The target was oxidized purine nucleoside triphosphate hydrolase from Bacteria candidate phyla.

Target sequence: MKQATLGFLIKRDENGKISEILLAMKKRGFGKGRINGTGGKVVSGEKIKDCVIRETQEEIAVTMIQPKKFGLIKFRFKYNENFNQDVHFYMCERWEGEPAESEEMKPRWYKIENIPYQKMWPDDKFWMPLFLRDKKITGKILFGENDLILENSIKSTD

Starting minibinder sequence: ELKLSKREAEDVLYAMQKEIQSLSYKAETSEEAAKALEKLKKAHDKLAAAYKAKFGKKYWPGR

Every structure and binding effect described here was predicted by computation rather than measured.

The first candidate carried E10Y+E28A, both in the binder's first helix. E10 had only grazed target R28, while E28 had rested against target Y79 and hydrogen-bonded to it. Predicted binding was greatly reduced relative to the start, which remained the current lead. The binder could no longer be placed reliably. Alanine cannot make glutamate's hydrogen bond, but either mutation could have been responsible.

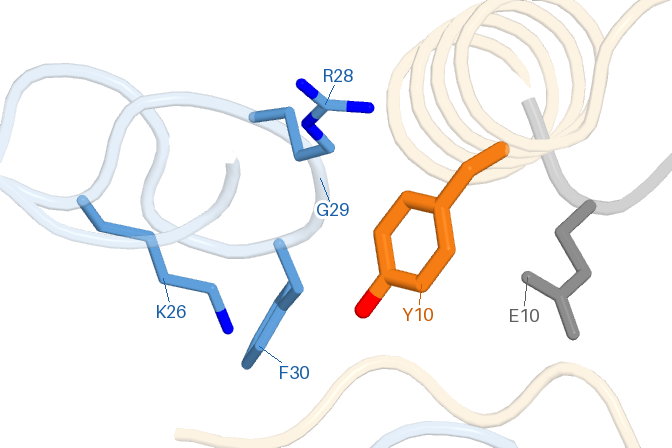
E10Y beside target R28, with the old side chain gray, the new one orange and target residues blue. In every panel, a dashed line is a polar contact in that particular model; the text counts only contacts that most of the models share.

W60I changed a residue in the binder's C-terminal loop that had lain against target K2, K41 and Q85, its backbone hydrogen-bonded to K41. This sharply reduced predicted binding, and no convincing complex emerged. Isoleucine probably could not replace the broad indole face across those long side chains.

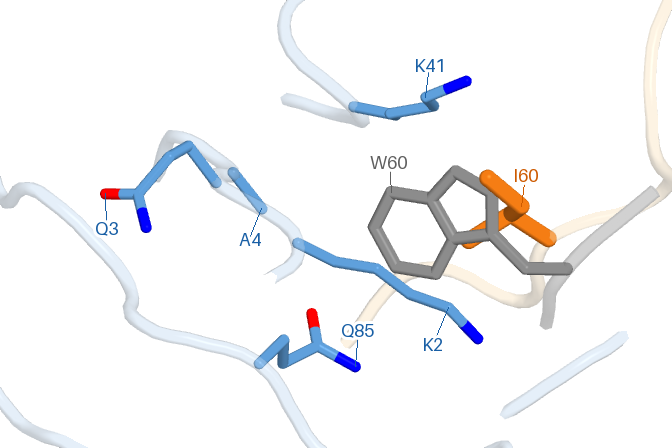
W60I among target K2, K41 and Q85.

Next came R7L+Y25N in the first helix. R7 had formed salt bridges with target E103 and E104 while touching the like-charged R28, and Y25 had contacted target Y79 and E145. Predicted binding was much reduced. With the binding mode uncertain, lost charge pairing was a plausible cause, though inseparable from the loss of the tyrosine ring.

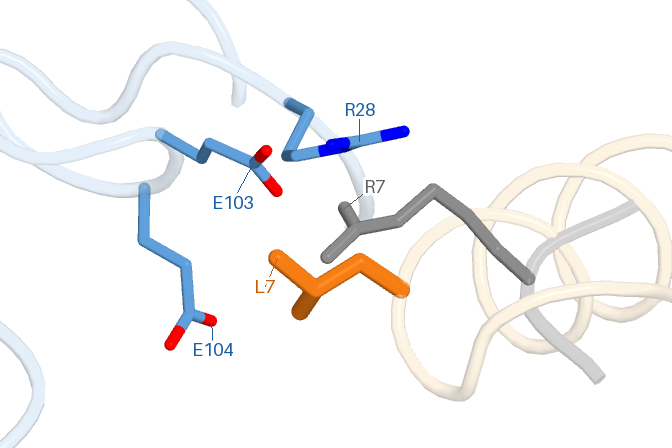
R7L near target R28, E103 and E104.

E28M, on its own, replaced the glutamate that hydrogen-bonded to target Y79. The result was a large reduction in predicted binding, without a dependable pose. Methionine offers similar reach but no carboxylate, suggesting that this position needed polar chemistry as well as packing.

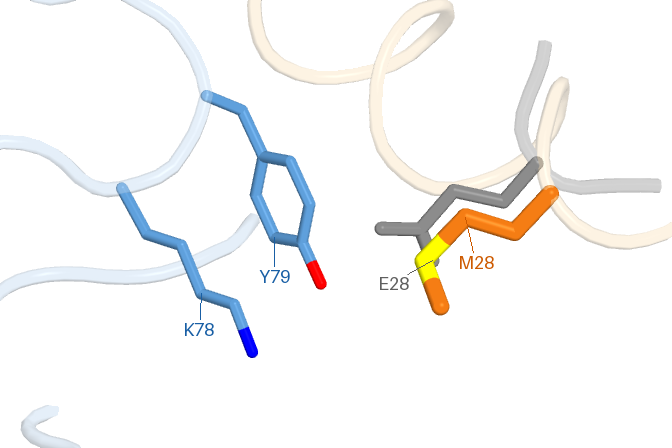
E28M beside target K78 and Y79.

At the binder's C-terminus, R63Q replaced an arginine that had touched target L6 and G40, sat near the positive K26 and hydrogen-bonded to the G37 backbone. Its own backbone had bonded to target Q85. Predicted binding was reduced. The new contacts could not be assigned, but the shorter, polar glutamine may have covered target L6 less well.

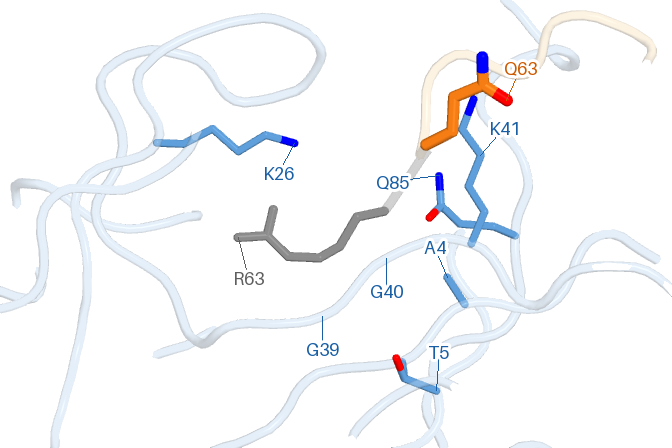
R63Q laid onto the earlier pose, near target K26, G40 and Q85.

Y25S+R63I removed the ring lying against target Y79 and E145, along with the arginine beside target L6 and K26. Predicted binding was essentially unchanged, and neither mutation was kept. S25 still touched both partners and added a hydrogen bond to target E145. I63 retained the contact with target L6 and the backbone bond to Q85, but lost G37 and G40. Both mutations may have been neutral, or their effects may have cancelled.

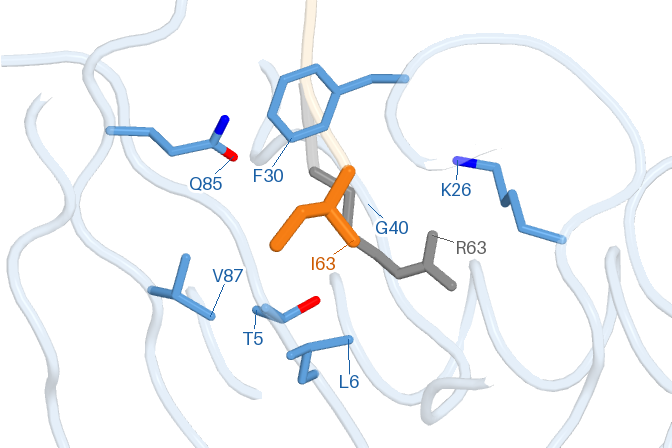
R63I among target L6, K26, G40 and Q85.

Two aromatic residues were exchanged in Y14V+W60M. Y14, in the first helix, had covered target G29, F30 and F83, and W60 had spanned target K2, K41 and Q85. The pair strongly reduced predicted binding and left the binder's position unresolved. Smaller side chains presumably supplied too little surface at one or both sites.

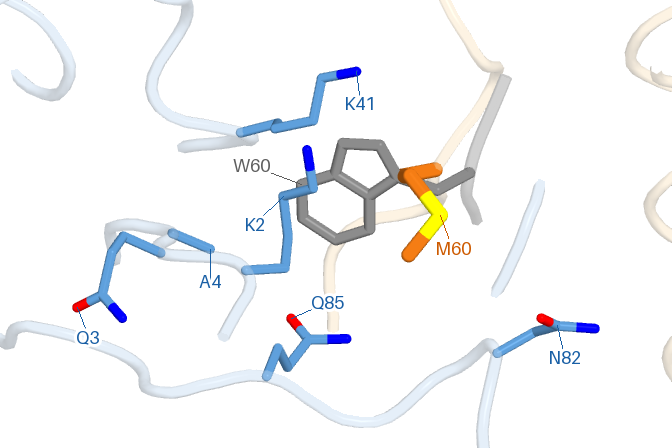
W60M near target K2, K41 and Q85.

S24N altered a first-helix serine that had touched target Y79 and hydrogen-bonded to its backbone. Predicted binding was greatly improved, and this candidate became the current lead. N24 made the same kinds of contact, while the distant binder W60 gained a hydrogen bond to the backbone of target N82. The amide may have met the target backbone with better geometry, although the contacts alone did not explain so large a gain.

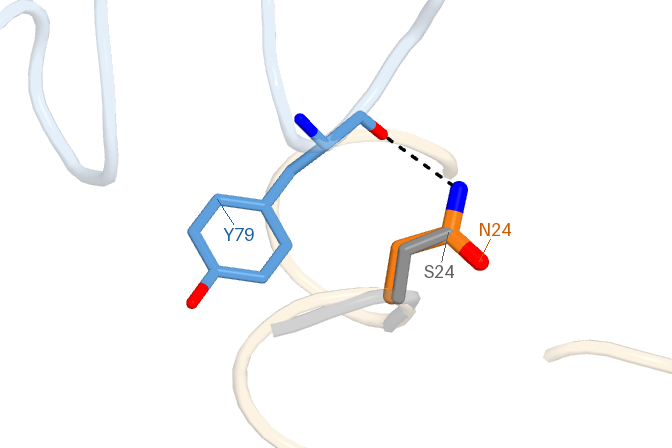
S24N beside target Y79.

On that background, I20M+P61I changed a helix residue that had skimmed target Y79 and N80, and a loop proline seated on target N82 and F83. Predicted binding was severely reduced. M20 only brushed target Y79, and I61 lay against target F30 and F83. Binder R63 gained a salt bridge to target D123, but W60 lost its hydrogen bonds to target K41 and N82. Proline may have held the loop in register, though its role was not isolated.

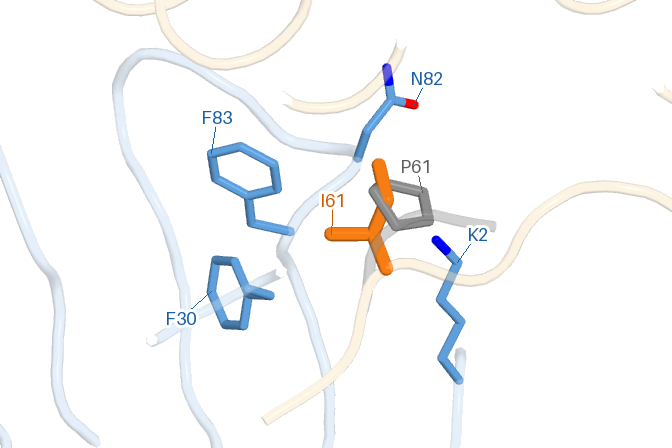
P61I among target F30, N82 and F83.

Y14I replaced a tyrosine that, in the current lead, contacted target G29, F30 and F83 and hydrogen-bonded to the G31 backbone. The mutation reduced predicted binding. I14 kept only G29 and F30, probably for lack of reach and a hydroxyl. The binder's loop also adjusted: P61 gained contacts with target F30 and Q85, G62 bonded to target K26, and W60 lost its bond to target N82.

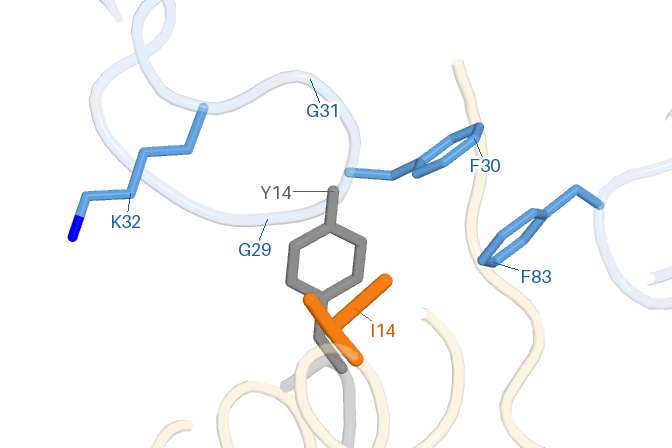
Y14I near target G29, F30, G31 and F83.

E10K+Y14K put two lysines on the first helix. In the current lead, E10 formed a salt bridge with target R28, and Y14 lay over the adjoining loop and F83. Predicted binding was far reduced, and no trustworthy arrangement was found. Repulsion from target R28 and removal of the ring could both have contributed.

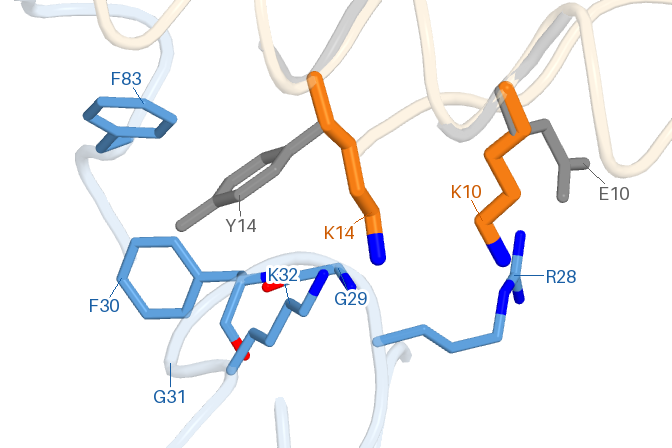
E10K+Y14K laid onto the earlier pose, near target R28, F30 and F83.

R63E reversed the charge of the terminal side chain. In the current lead, R63 touched target L6 and F30 and made backbone hydrogen bonds to K41 and Q85. A large reduction in predicted binding followed. There was no reliable pose to inspect, but a carboxylate would probably be poorly accommodated against those hydrophobic neighbours.

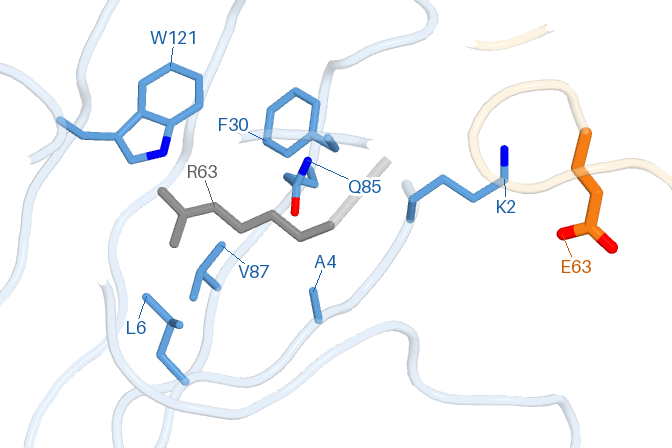
R63E laid onto the earlier pose, near target L6, F30 and Q85.

Y14R+R63W replaced the tyrosine over target G29, F30 and F83, and the arginine against target L6 and F30. Together they greatly reduced predicted binding, leaving the complex ill-defined. Arginine may have suited the phenylalanines poorly, or tryptophan may have been too bulky for the terminal site.

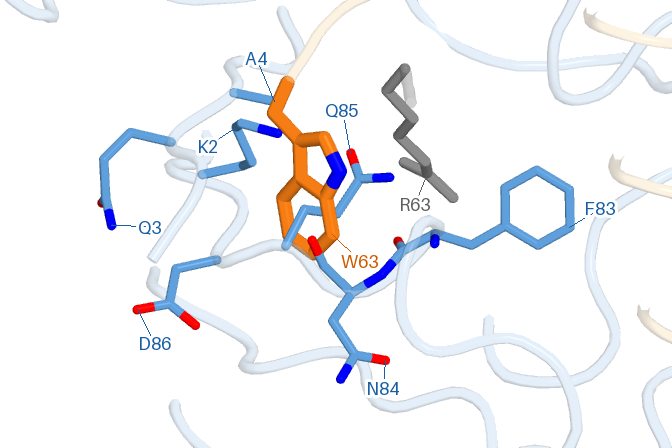
R63W laid onto the earlier pose, near target K2, F83 and Q85.

Both mutations in K58E+R63I fell in the binder's loop. K58 had had no consistent partner, whereas R63 had contacted target L6, F30, K41 and Q85. Predicted binding was improved, and both joined S24N in the current lead. E58 formed a salt bridge with target K2, and I63 kept all of arginine's partners except K41. Binder P61 gained contact with target F30 and a backbone bond to Q85, while Y14 let go of target G31 and F83, and W60 of target N82. The new charge pair and a nonpolar terminal side chain were both plausible contributors, but neither was tested alone.

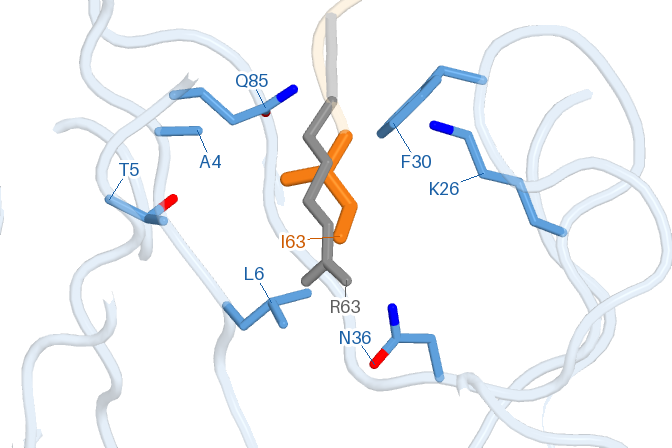
R63I among target L6, K26, F30 and Q85.

Y14K+Q21V changed two helix residues: Y14, now resting on target G29 and F30, and Q21, nestled against target Y79, N80 and F83. Predicted binding was heavily reduced, with no credible placement of the binder. The loss fitted the earlier Y14 replacements, so the cost of valine itself remained unknown.

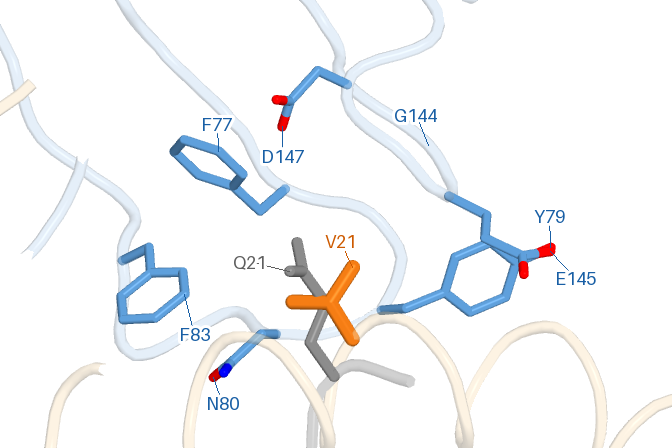
Q21V near target Y79, N80 and F83.

In R7E+I20L, the original arginine had paired with target E103 and touched R28, also bonding to R28 through its backbone. I20 had made only glancing contact with target Y79 and N80. This candidate showed much reduced predicted binding. E7 formed a salt bridge with target R28 but sat near the negative E103, L20 scarcely reached target Y79, and binder I63 lost target F30. The new salt bridge may not have paid for turning an attraction into a repulsion, although I20L could also have mattered.

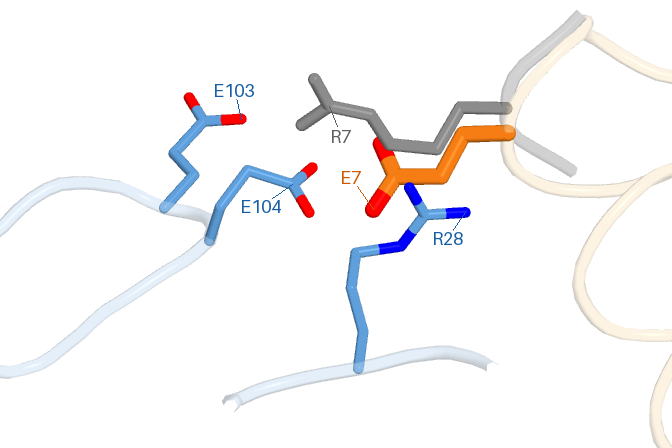
R7E beside target R28, E103 and E104.

E10D+N24D shortened a glutamate at the fringe of target R28 and put a charge on the residue bonded to the backbone of target Y79. Predicted binding was sharply reduced. D10 remained marginal, and D24 still touched Y79 but lost the hydrogen bond. Unlike serine and asparagine, a charged aspartate side chain cannot donate one, which was a likely explanation, though the pairing left it unproven.

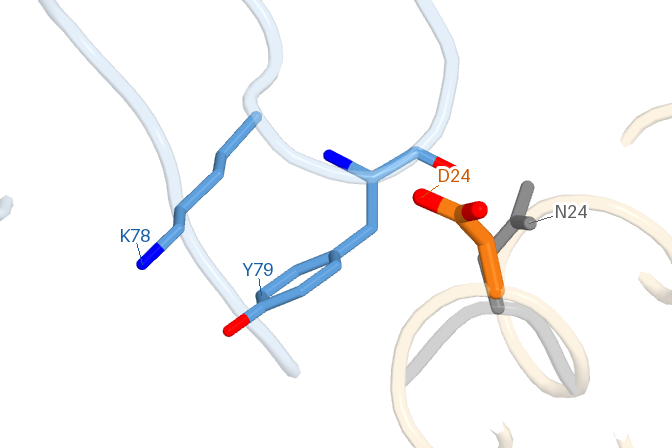
N24D beside target K78 and Y79.

R7K exchanged the arginine that contacted target R28 and E103 for another cation. Predicted binding stayed about the same, and the current lead kept R7. K7 preserved the salt bridge to target E103, plus the packing and backbone bond with R28, suggesting that positive charge mattered more than the guanidinium group.

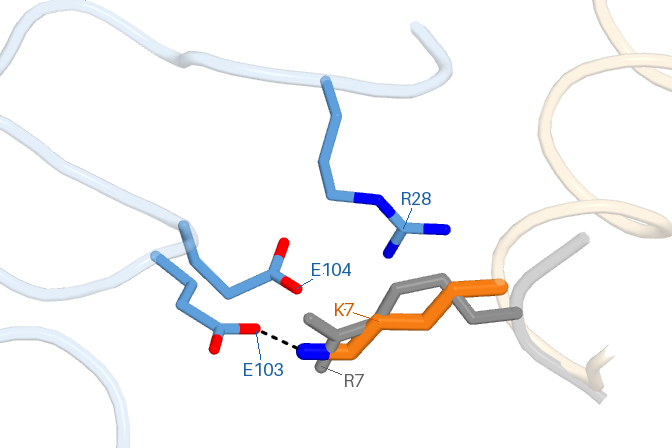
R7K near target R28, E103 and E104.

D11G+N24Q removed the helix aspartate that paired with target R28 and lengthened the amide bonded to the backbone of target Y79. Predicted binding was greatly reduced. G11 had no lasting contact, and Q24 touched Y79 without the hydrogen bond. The missing salt bridge, a helix loosened by glycine and an overlong amide were all possible causes.

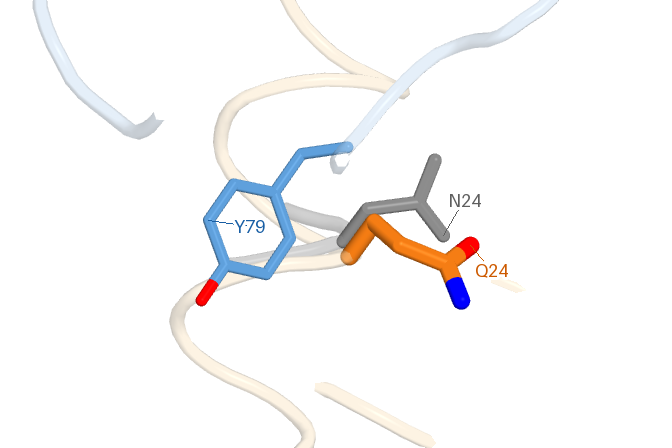
N24Q beside target Y79.

The best design overall was S24N+K58E+R63I, with a confidently modelled interface and predicted binding greatly improved over the start.

Final sequence: ELKLSKREAEDVLYAMQKEIQSLNYKAETSEEAAKALEKLKKAHDKLAAAYKAKFGKEYWPGI

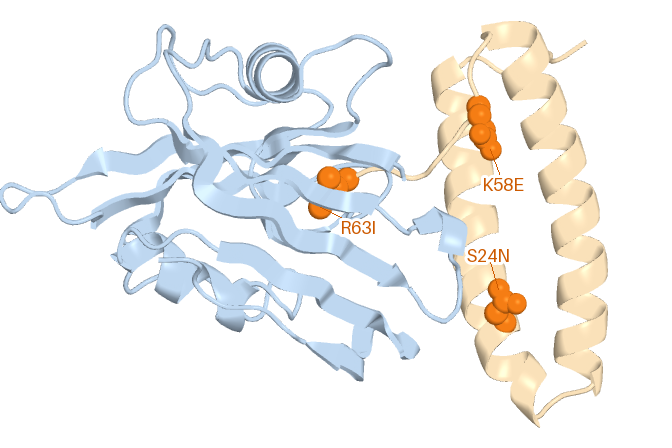
The final complex, with the target pale blue, the binder pale orange and side chains that differ from the start as orange spheres.

Taken together, the predictions favored a helix spanning two target loops. At target Y79, they preferred asparagine at binder position 24, the only gain traced to a single mutation, apparently as a hydrogen-bond donor of suitable length. Binder E28 supplied another hydrogen bond there, while Q17, K18, Q21 and Y25 covered the patch around target Y79, N80 and F83. At the target's R28 loop and nearby E103, the favored binder residues were a cation at 7, aspartate at 11 and tyrosine at 14.

In the binder's C-terminal loop, the predictions favored an acid at 58 facing target K2, tryptophan at 60, proline at 61, and isoleucine or arginine at 63 against target L6 and F30. The evidence for binder positions 11, 21, 25, 58 and 61 came only from paired mutations, and 17 and 18 were never varied. The changes to avoid, on these predictions, were replacing the rings at binder positions 14 and 60, removing the positive charge at 7 or the carboxylate at 28, giving up the hydrogen bond from 24, and putting glutamine or glutamate at 63.